# Mutational analysis of a minibinder against TsaE

TsaE is a bacterial protein involved in the biosynthesis of threonylcarbamoyladenosine, a modified nucleoside of tRNA. The site considered here combines its N-terminal strand, the helix that follows and residues near its C-terminus.

Target sequence: MRVFSSSEEETLKIGELIGRNLRGAEVICLIGPLGAGKTTLIRGIAKGMGLLEGYQVRSPTFTLINEYPTEKGLLIHADLYRVKELDLEEFMGRGVLVVEWGEGLQVCTCTIRIEIWQEGRVLDFSECEELATALSYGKAC

The starting design is a minibinder of 77 residues: QSYEFRPSAELRDGEPVVRVNGVPAEQVAEPVPNDEYTRYIFEVEVDGQRLRVVLIAYENDNGEPRVLIVGFEPIPQ

This is the structural model for those sequences.
């Protein structure tokens, strides 16, 4: 299943739909080049989870991990761009974990690959089929 | 890296118009509304491949009508 985005607004909306369909313990790994829209997608996810007032999603490239309270529980935003490895096991089950640059991580329950294509983006959900089904057809459970 | 089929969608007079590689797709089911958006399902055949396009129609934060493709996949023959 593939999803196409033609703008930052569309990427934010895709993220919002993702966030609304999360159960609260997923590990979502985002793979794509710099400038593909990974952090924009996560801003949308935070909105869809009901990010509490007064919080803003910012890139954790230098902090490695940022945590955000939402109506659906904790959103844990990790960025592995600057590090070879980070022990993510202590965050498992504490909320939704979203990992930028998490290629090949065994902890991922869902991997979304974002590719720059022409003037837009392609989001590939082939390693995230339950969520892809929820976006396209509604929740299965 | 490159994708053989490119879907597009727009609103024309309040109705979704969907194409794949410029070929018009046809709506194949009744639209399904909920509190936030209306879901549409389109199908088309391009170069011998059947394709399904799923989209939502919604209003953005400024009340402006929008469509968004939320699913695109080949369908078995």
């Amino acid at each position: 299943m593939r999803v196409f985005s033609s703008s930052e607004e569309e990427t934010l909306k895709i993220g919002e739909l993702i966030g609304r369909n999360l159960r609260g313990a997923e590990v979502i790994c985002l793979i794509g080049p710099l400038g593909a829209g990974k952090t924009t997608l996560i801003r949308g996810i935070a909105k869809g989870m009901g990010l509490l007032e007064g919080y803003q999603v910012r890139s954790p490239t230098f902090t490695l991990i940022n945590e955000y309270p939402t109506e659906k529980g904790l959103l844990i935003h990790a960025d592995l761009y600057r590090v070879k490895e980070l022990d993510l096991e202590e965050f498992m089950g504490r909320g939704v974990l979203v990992v930028e640059w998490g290629e090949g991580l065994q902890v991922c329950t869902c991997t979304i690959r974002i590719e720059i294509w022409q003037e837009g983006r392609v989001l590939d959900f082939s390693e995230c089929e339950e969520l892809a089904t929820a976006l396209s057809y509604g929740k299965a459970c | 890296q490159s994708y053989e089929f490119r879907p597009s969608a727009e609103l024309r007079d309040g109705e979704p118009v969907v194409r794949v590689n410029g070929v018009p797709a046809e709506q194949v089911a009744e639209p399904v509304p909920n509190d936030e958006y209306t879901r549409y399902i389109f199908e088309v055949e391009v170069d011998g491949q059947r394709l399904r396009v799923v989209l939502i129609a919604y209003e953005n934060d400024n009340g402006e009508p929008r469509v968004l493709i939320v699913g695109f996949e080949p369908i078995p023959q």

Binder strands 3, 4 and 5 lie against the target helices bearing Glu9 to Arg20 and Leu135 to Tyr137, and strand 5 also meets the target's N-terminal strand. Binder loops reach target Arg20, Lys47 and Trp117. Each mutant is compared with its parent, the best design at that point. All structures and outcomes are computational predictions, untested by experiment.

## F5Y, D61K and I69R

The mutant carrying F5Y, D61K and I69R is a far poorer predicted binder than the parent. It has no reliable placement on the target, so only the old contacts offer clues. Binder Asp61 forms a salt bridge with target Lys47, which a lysine would probably repel. Binder Phe5 and Ile69 only graze target Phe4 and its neighbours, although arginine may be hard to accommodate in that nonpolar setting.

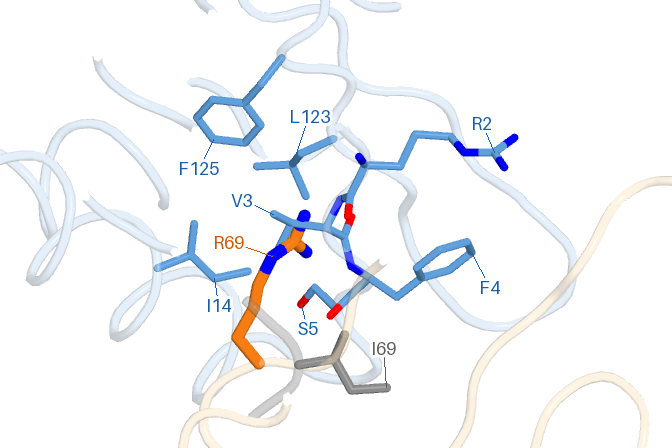
I69R overlaid on the parent's pose near target Val3, Phe4 and Ile14, with the old side chain in gray, the new in orange and target residues in blue. In every panel, a dashed line is a polar contact in that particular model; a bond that most other predictions lack is treated as absent in the text.

## Y58A and E73K

Together, Y58A and E73K make the design underperform severely in silico, and no dependable complex emerges. Alanine removes the ring that binder Tyr58, on strand 4, lays against target Lys13. Lysine reverses the charge of binder Glu73, which rests on target Met1 and hydrogen-bonds to Tyr137. Either change could be responsible.

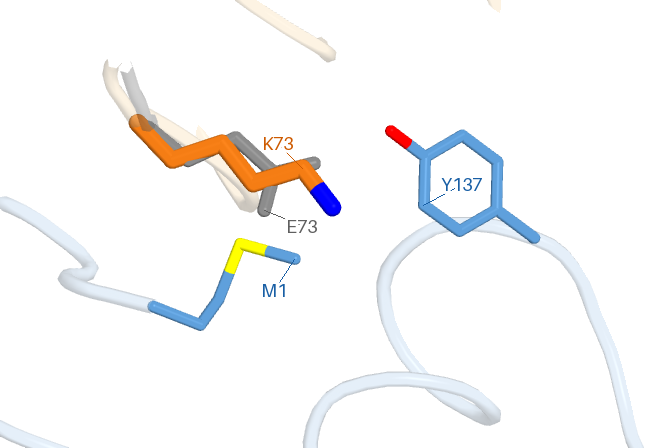
E73K overlaid on the parent's pose, beside target Met1 and Tyr137.

## Y3V, R39Y and E73F

Combining Y3V, R39Y and E73F gives a poorer predicted binder. Valine gives up the contacts of binder Tyr3 with target Arg2, Glu115, Trp117 and Val122. Binder Tyr39 touches target Gly138 instead of bonding to the Ser136 backbone, and binder Phe73 keeps target Met1 but loses the bond to Tyr137. The backbone bond from binder Val70 to target Ser136 also disappears, so a looser hold on the C-terminal helix may contribute.

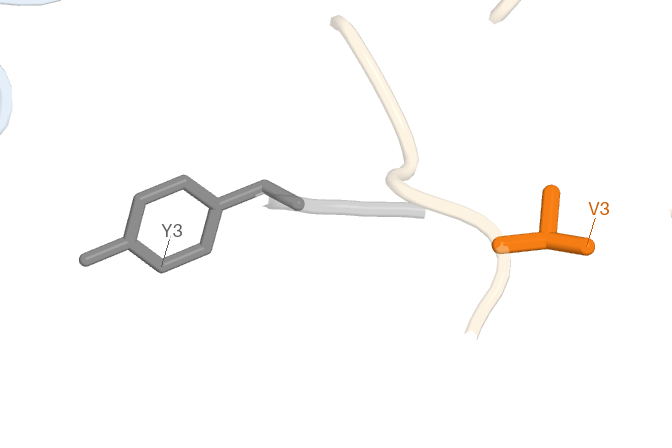
Y3V, with the parent overlaid on the mutant's pose and no target residue close enough to draw.

## D61E and R66A

With D61E and R66A, the mutant underperforms the parent in silico. Binder Glu61 preserves the salt bridge to target Lys47. Alanine, however, removes the bridge between binder Arg66 and target Glu9, and binder Asn60 loses its hydrogen bond to the same glutamate. R66A is therefore the likelier cause, though it is not tested alone.

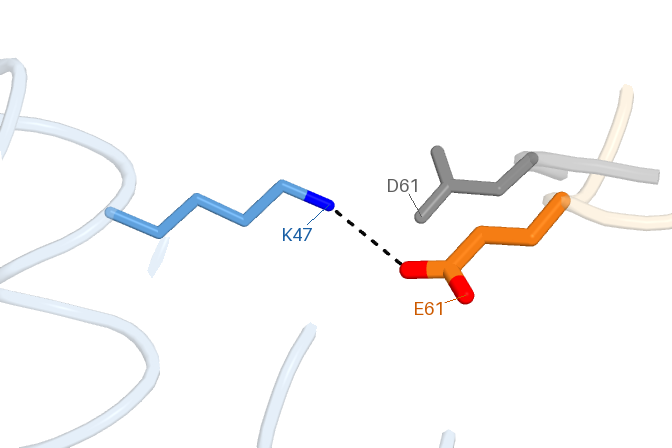
D61E beside target Lys47.

## P7Y and R52A

Predicted binding is much poorer after P7Y and R52A. On strand 1, binder Tyr7 retains the proline's contact with target Phe4 and adds a hydrogen bond to its backbone, while truncating binder Arg52 removes only a marginal contact with target Tyr137. Elsewhere, binder Arg6 and Val70 lose their bonds to target Gln118 and Ser136, and binder Glu36 approaches the like charge of target Glu16. The larger ring may displace the binder, at a cost that a new bond from binder Glu73 to target Ser136 does not repay.

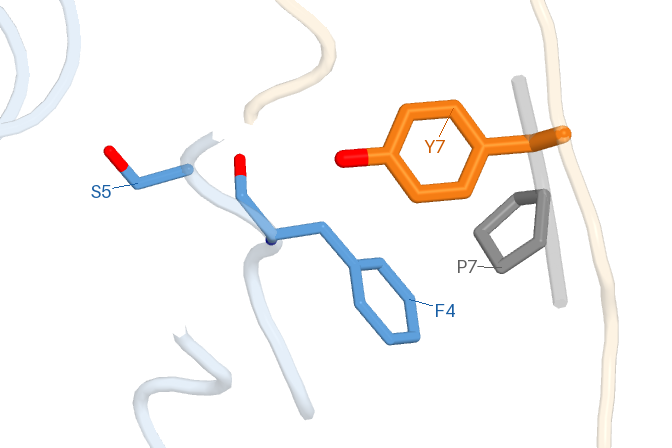
P7Y with target Phe4 and Ser5.

## P7I and E36Q

The P7I and E36Q mutant underperforms in silico by a wide margin. Binder Ile7 still lies against target Phe4, and binder Arg39 gains contact with target Ser136. In its loop, binder Gln36 stays on target Arg20, but a neutral hydrogen bond replaces the salt bridge. Losing that charge pair, or the backbone restraint of proline, could account for the decline.

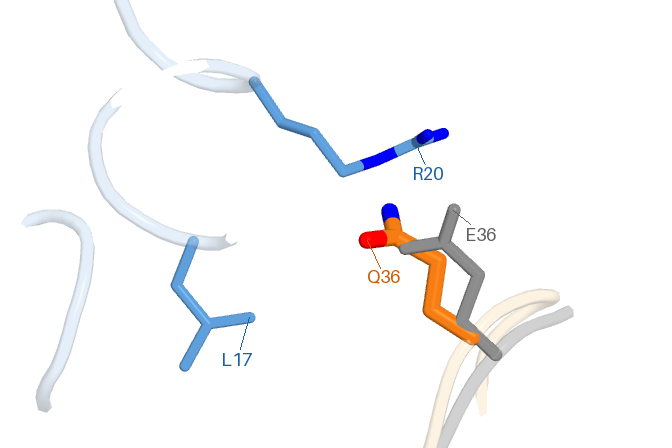
E36Q with target Leu17 and Arg20.

## R6I, P7F and R66H

R6I, P7F and R66H yield a much poorer predicted binder, whose position on the target is uncertain. In the parent, binder Arg6 lies on target Trp117 and bonds to Gln118, binder Pro7 meets target Phe4, and binder Arg66 pairs with target Glu9. Isoleucine offers no side-chain hydrogen bond and histidine is mostly neutral, so separate parts of the interface probably weaken at once.

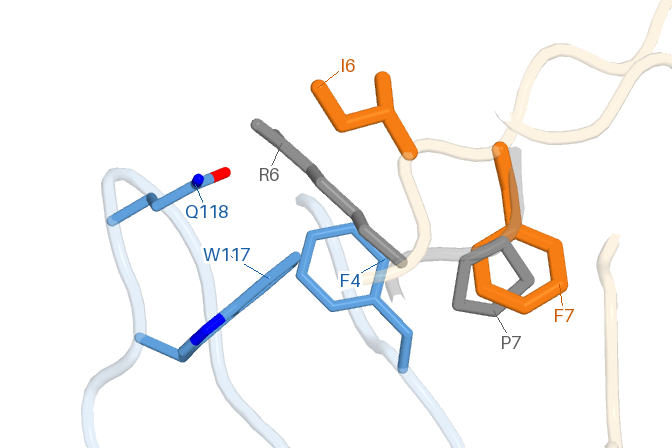
R6I and P7F with target Phe4, Trp117 and Gln118.

## S2P, R39V and I56H

The mutant with S2P, R39V and I56H outperforms the parent in silico. On strand 4, binder His56 keeps the isoleucine's contact with target Leu17 and adds hydrogen bonds to the backbone of target Leu135 and Ser136. Helix ends often leave backbone groups unpaired, which plausibly suits a ring that can both pack and bond.

Binder Val39 gives up the arginine's bond to that backbone, and binder Pro2 loses a faint contact with target Glu115. Binder Val70 now also rests against target Ser136, while binder Glu73 loses its bond to target Tyr137. The histidine is an attractive explanation, but its effect is not isolated. All three mutations pass into the new parent.

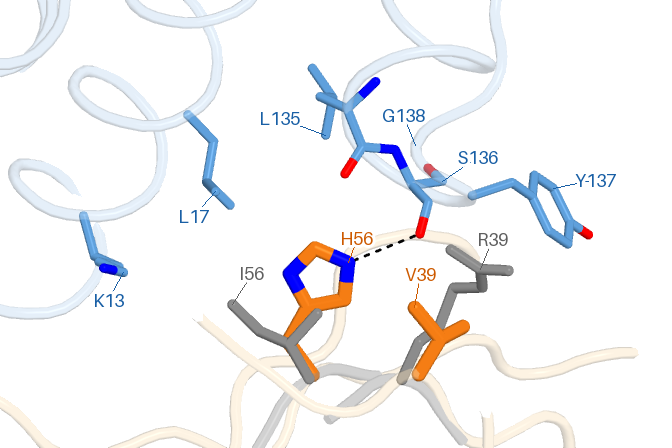
I56H and R39V with target Leu17, Leu135, Ser136 and Tyr137.

## V54Y and E73Y

Introducing V54Y and E73Y produces a far poorer predicted binder. Both tyrosines keep the old partners, target Ser136 and Tyr137 for binder position 54 and target Met1 for position 73. Their neighbours suffer, however: binder Ile41 leaves target Tyr137, and at target Ser136 the binder loses the His56 bond and the Val70 packing. The added bulk may prop the sheet away from the helix.

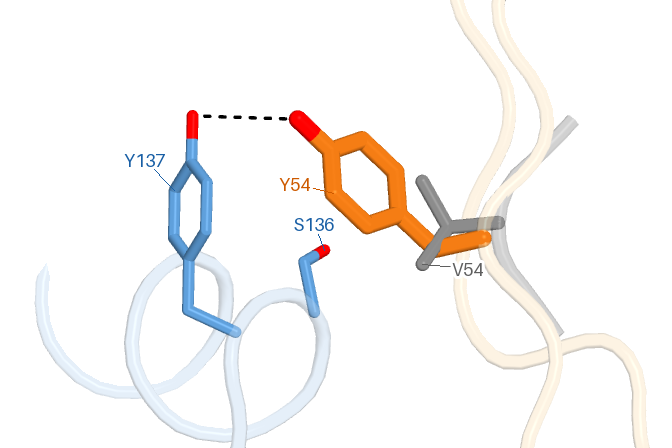
V54Y against target Ser136 and Tyr137.

## E36N and L68N

The pair E36N and L68N underperforms heavily in silico, leaving no trustworthy pose. In the parent, binder Leu68 on strand 5 sits among target Glu10, Lys13 and Ile14, whose aliphatic portions probably suit leucine better than a polar amide. Asparagine at binder position 36 also removes the charge that pairs with target Arg20.

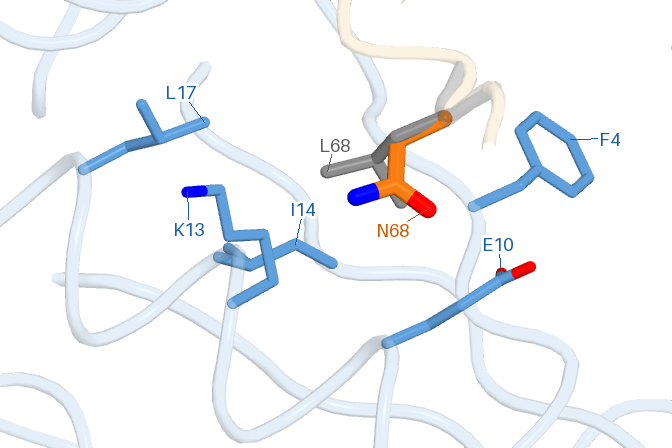
L68N overlaid on the parent's pose, near target Glu10, Lys13 and Ile14.

## Y3E and V54K

A much poorer predicted binder results from Y3E and V54K, and its binding mode is unresolved. Binder Tyr3 bonds to target Glu115 and touches Trp117 and Val122, so glutamate there would bring two acids together. Lysine in place of binder Val54 would put a long, charged chain against target Ser136 and Tyr137. Both are plausible penalties.

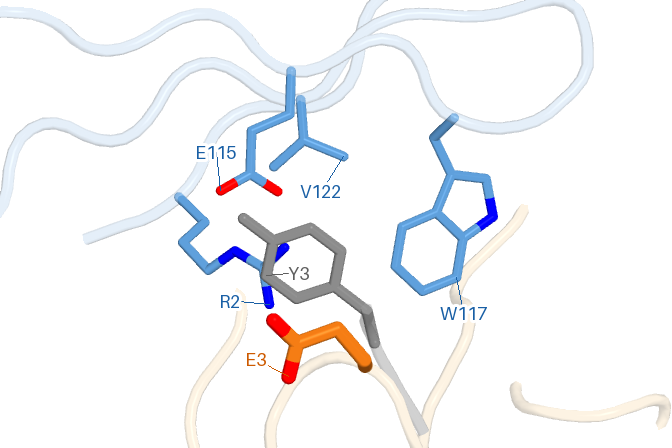
Y3E with target Arg2, Glu115, Trp117 and Val122.

## V54I, R66M and I69V

The mutant bearing V54I, R66M and I69V underperforms in silico. Binder Ile54 keeps target Ser136 and Tyr137, and binder Val69 remains at the fringe of target Val3 and Phe4. The clearest difference is that binder Met66 merely brushes target Glu9, which suggests a cost for losing the arginine's salt bridge.

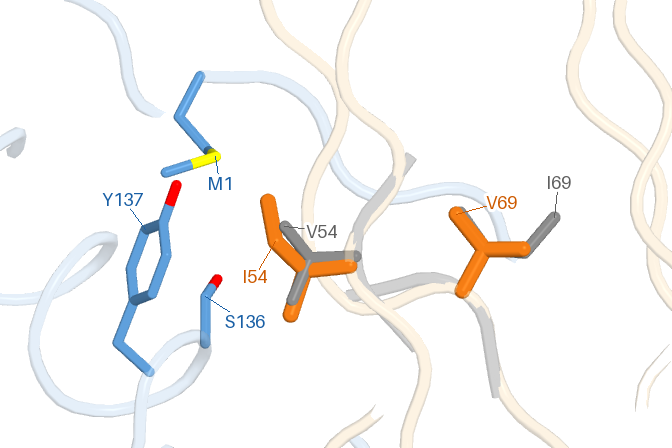
V54I and I69V with target Met1, Ser136 and Tyr137.

## I41R, R66A and E73D

I41R, R66A and E73D make the design a far poorer predicted binder. Binder Asp73 gains a salt bridge and a hydrogen bond with target Arg2, binder Gly71 pairs with that residue's backbone, and binder Phe72 reaches target Val122. Against this, binder Ala66 abandons target Glu9. Although binder Arg41 still meets target Tyr137, binder Val54 no longer does, and binder His56 loses target Leu17 and Ser136. Gains along the target strand apparently cannot offset losses on the helices.

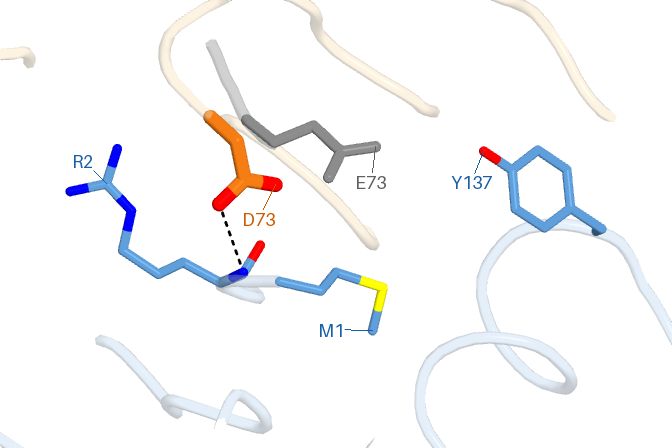
E73D with target Met1, Arg2 and Tyr137.

## H56Q and V70T

After H56Q and V70T, the design greatly underperforms its parent in silico. Binder Gln56 retains the bond to target Leu135 but neither the bond to Ser136 nor the packing against Leu17. Binder Thr70 bonds to the backbone of target Ser136 without the valine's packing. Binder Glu36 and Tyr37 also lose packing against target Arg20 and Leu17, respectively. Hydrogen bonding alone seems insufficient in this region.

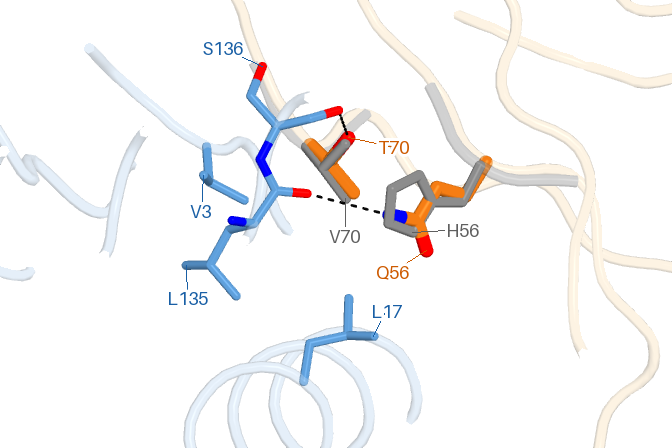
V70T and H56Q with target Val3, Leu17, Leu135 and Ser136.

## V39R, L68E and E73D

The combination of V39R, L68E and E73D is a much poorer predicted binder and cannot be placed with confidence. V39R restores the starting residue, and E73D shortens an acid beside target Met1. L68E is the most suspect change, since it would bury a carboxylate against target Ile14 and close to the like charge of Glu10.

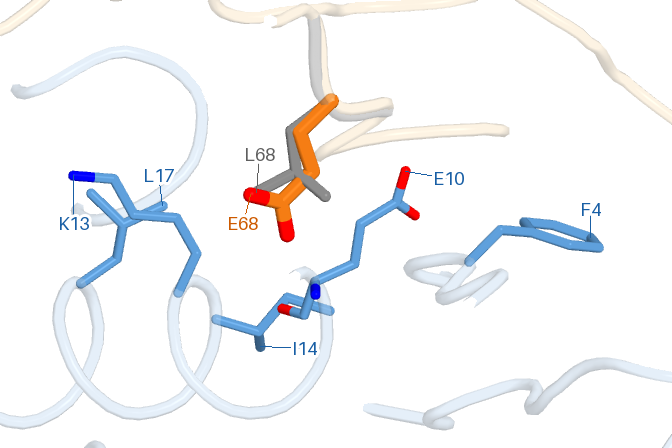
L68E overlaid on the parent's pose, near target Glu10, Lys13 and Ile14.

## Y3H and F72M

Y3H and F72M together give a better predicted binder, and both are carried forward. On strand 5, binder Met72 preserves the backbone pairing with target Arg2 and the contact with Phe4. Binder His3 only skims target Arg2 and Trp117, giving up the tyrosine's packing and its bond to target Glu115. Flexible methionine may fit more comfortably, but the contacts do not explain the gain.

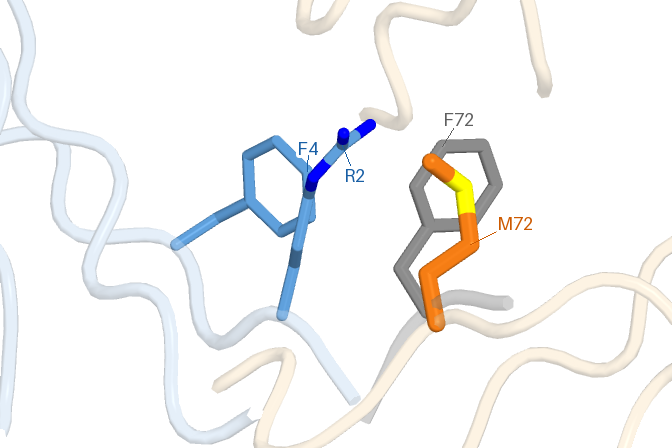
F72M with target Arg2 and Phe4.

## H3Q, R6Q and V70K

With H3Q, R6Q and V70K, the mutant underperforms sharply in silico and adopts no well-defined pose. Binder His3 has little contact to lose, whereas binder Arg6 engages target Trp117 and Gln118. Binder Val70 sits close against target Ser136, where a long, charged lysine may not fit.

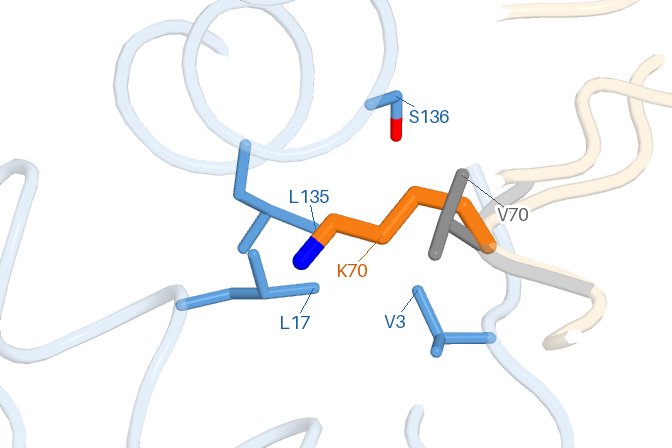
V70K overlaid on the parent's pose, near target Val3, Leu17, Leu135 and Ser136.

## The resulting design and the preferences of the site

The best design carries S2P, Y3H, R39V, I56H and F72M, and it outperforms the starting design in silico with a confidently predicted interface.

Final sequence: QPHEFRPSAELRDGEPVVRVNGVPAEQVAEPVPNDEYTVYIFEVEVDGQRLRVVLHAYENDNGEPRVLIVGMEPIPQ

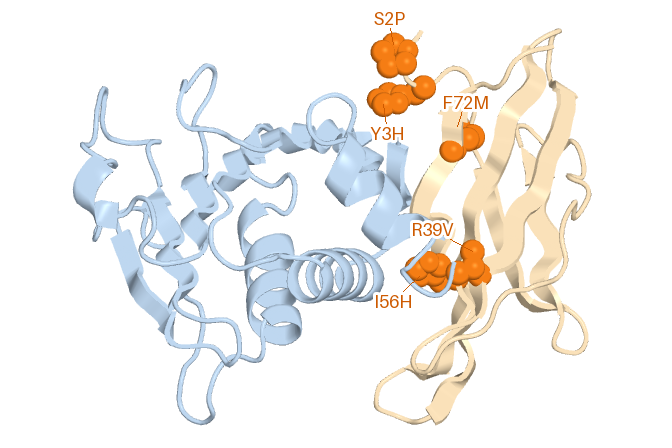
The final complex, with the target in pale blue, the binder in pale orange and side chains that differ from the start as orange spheres.

Because every mutant combines mutations, preferences at single positions remain inferences. The predictions favor a binder whose strand 5 pairs with the target's N-terminal strand, through the backbones of binder Ile69 and Met72, with both residues and binder Pro7 gathered around target Phe4. On the following target helix, they favor nonpolar binder Leu68 against target Ile14, with binder Tyr58 and Tyr37 covering target Lys13 and Leu17. Target Leu135 to Tyr137 appears best served by compact aliphatic residues at binder positions 41, 54 and 70, alongside a histidine at 56 that both packs and bonds to the backbone.

Around this core, the favored designs keep complementary charges, with binder Glu36, Asp61 and Arg66 facing target Arg20, Lys47 and Glu9, and they retain binder Arg6 on target Trp117 and Gln118. The predictions argue against removing these salt bridges, replacing binder Pro7, enlarging binder position 54, or placing polar or charged side chains at binder positions 68 to 70.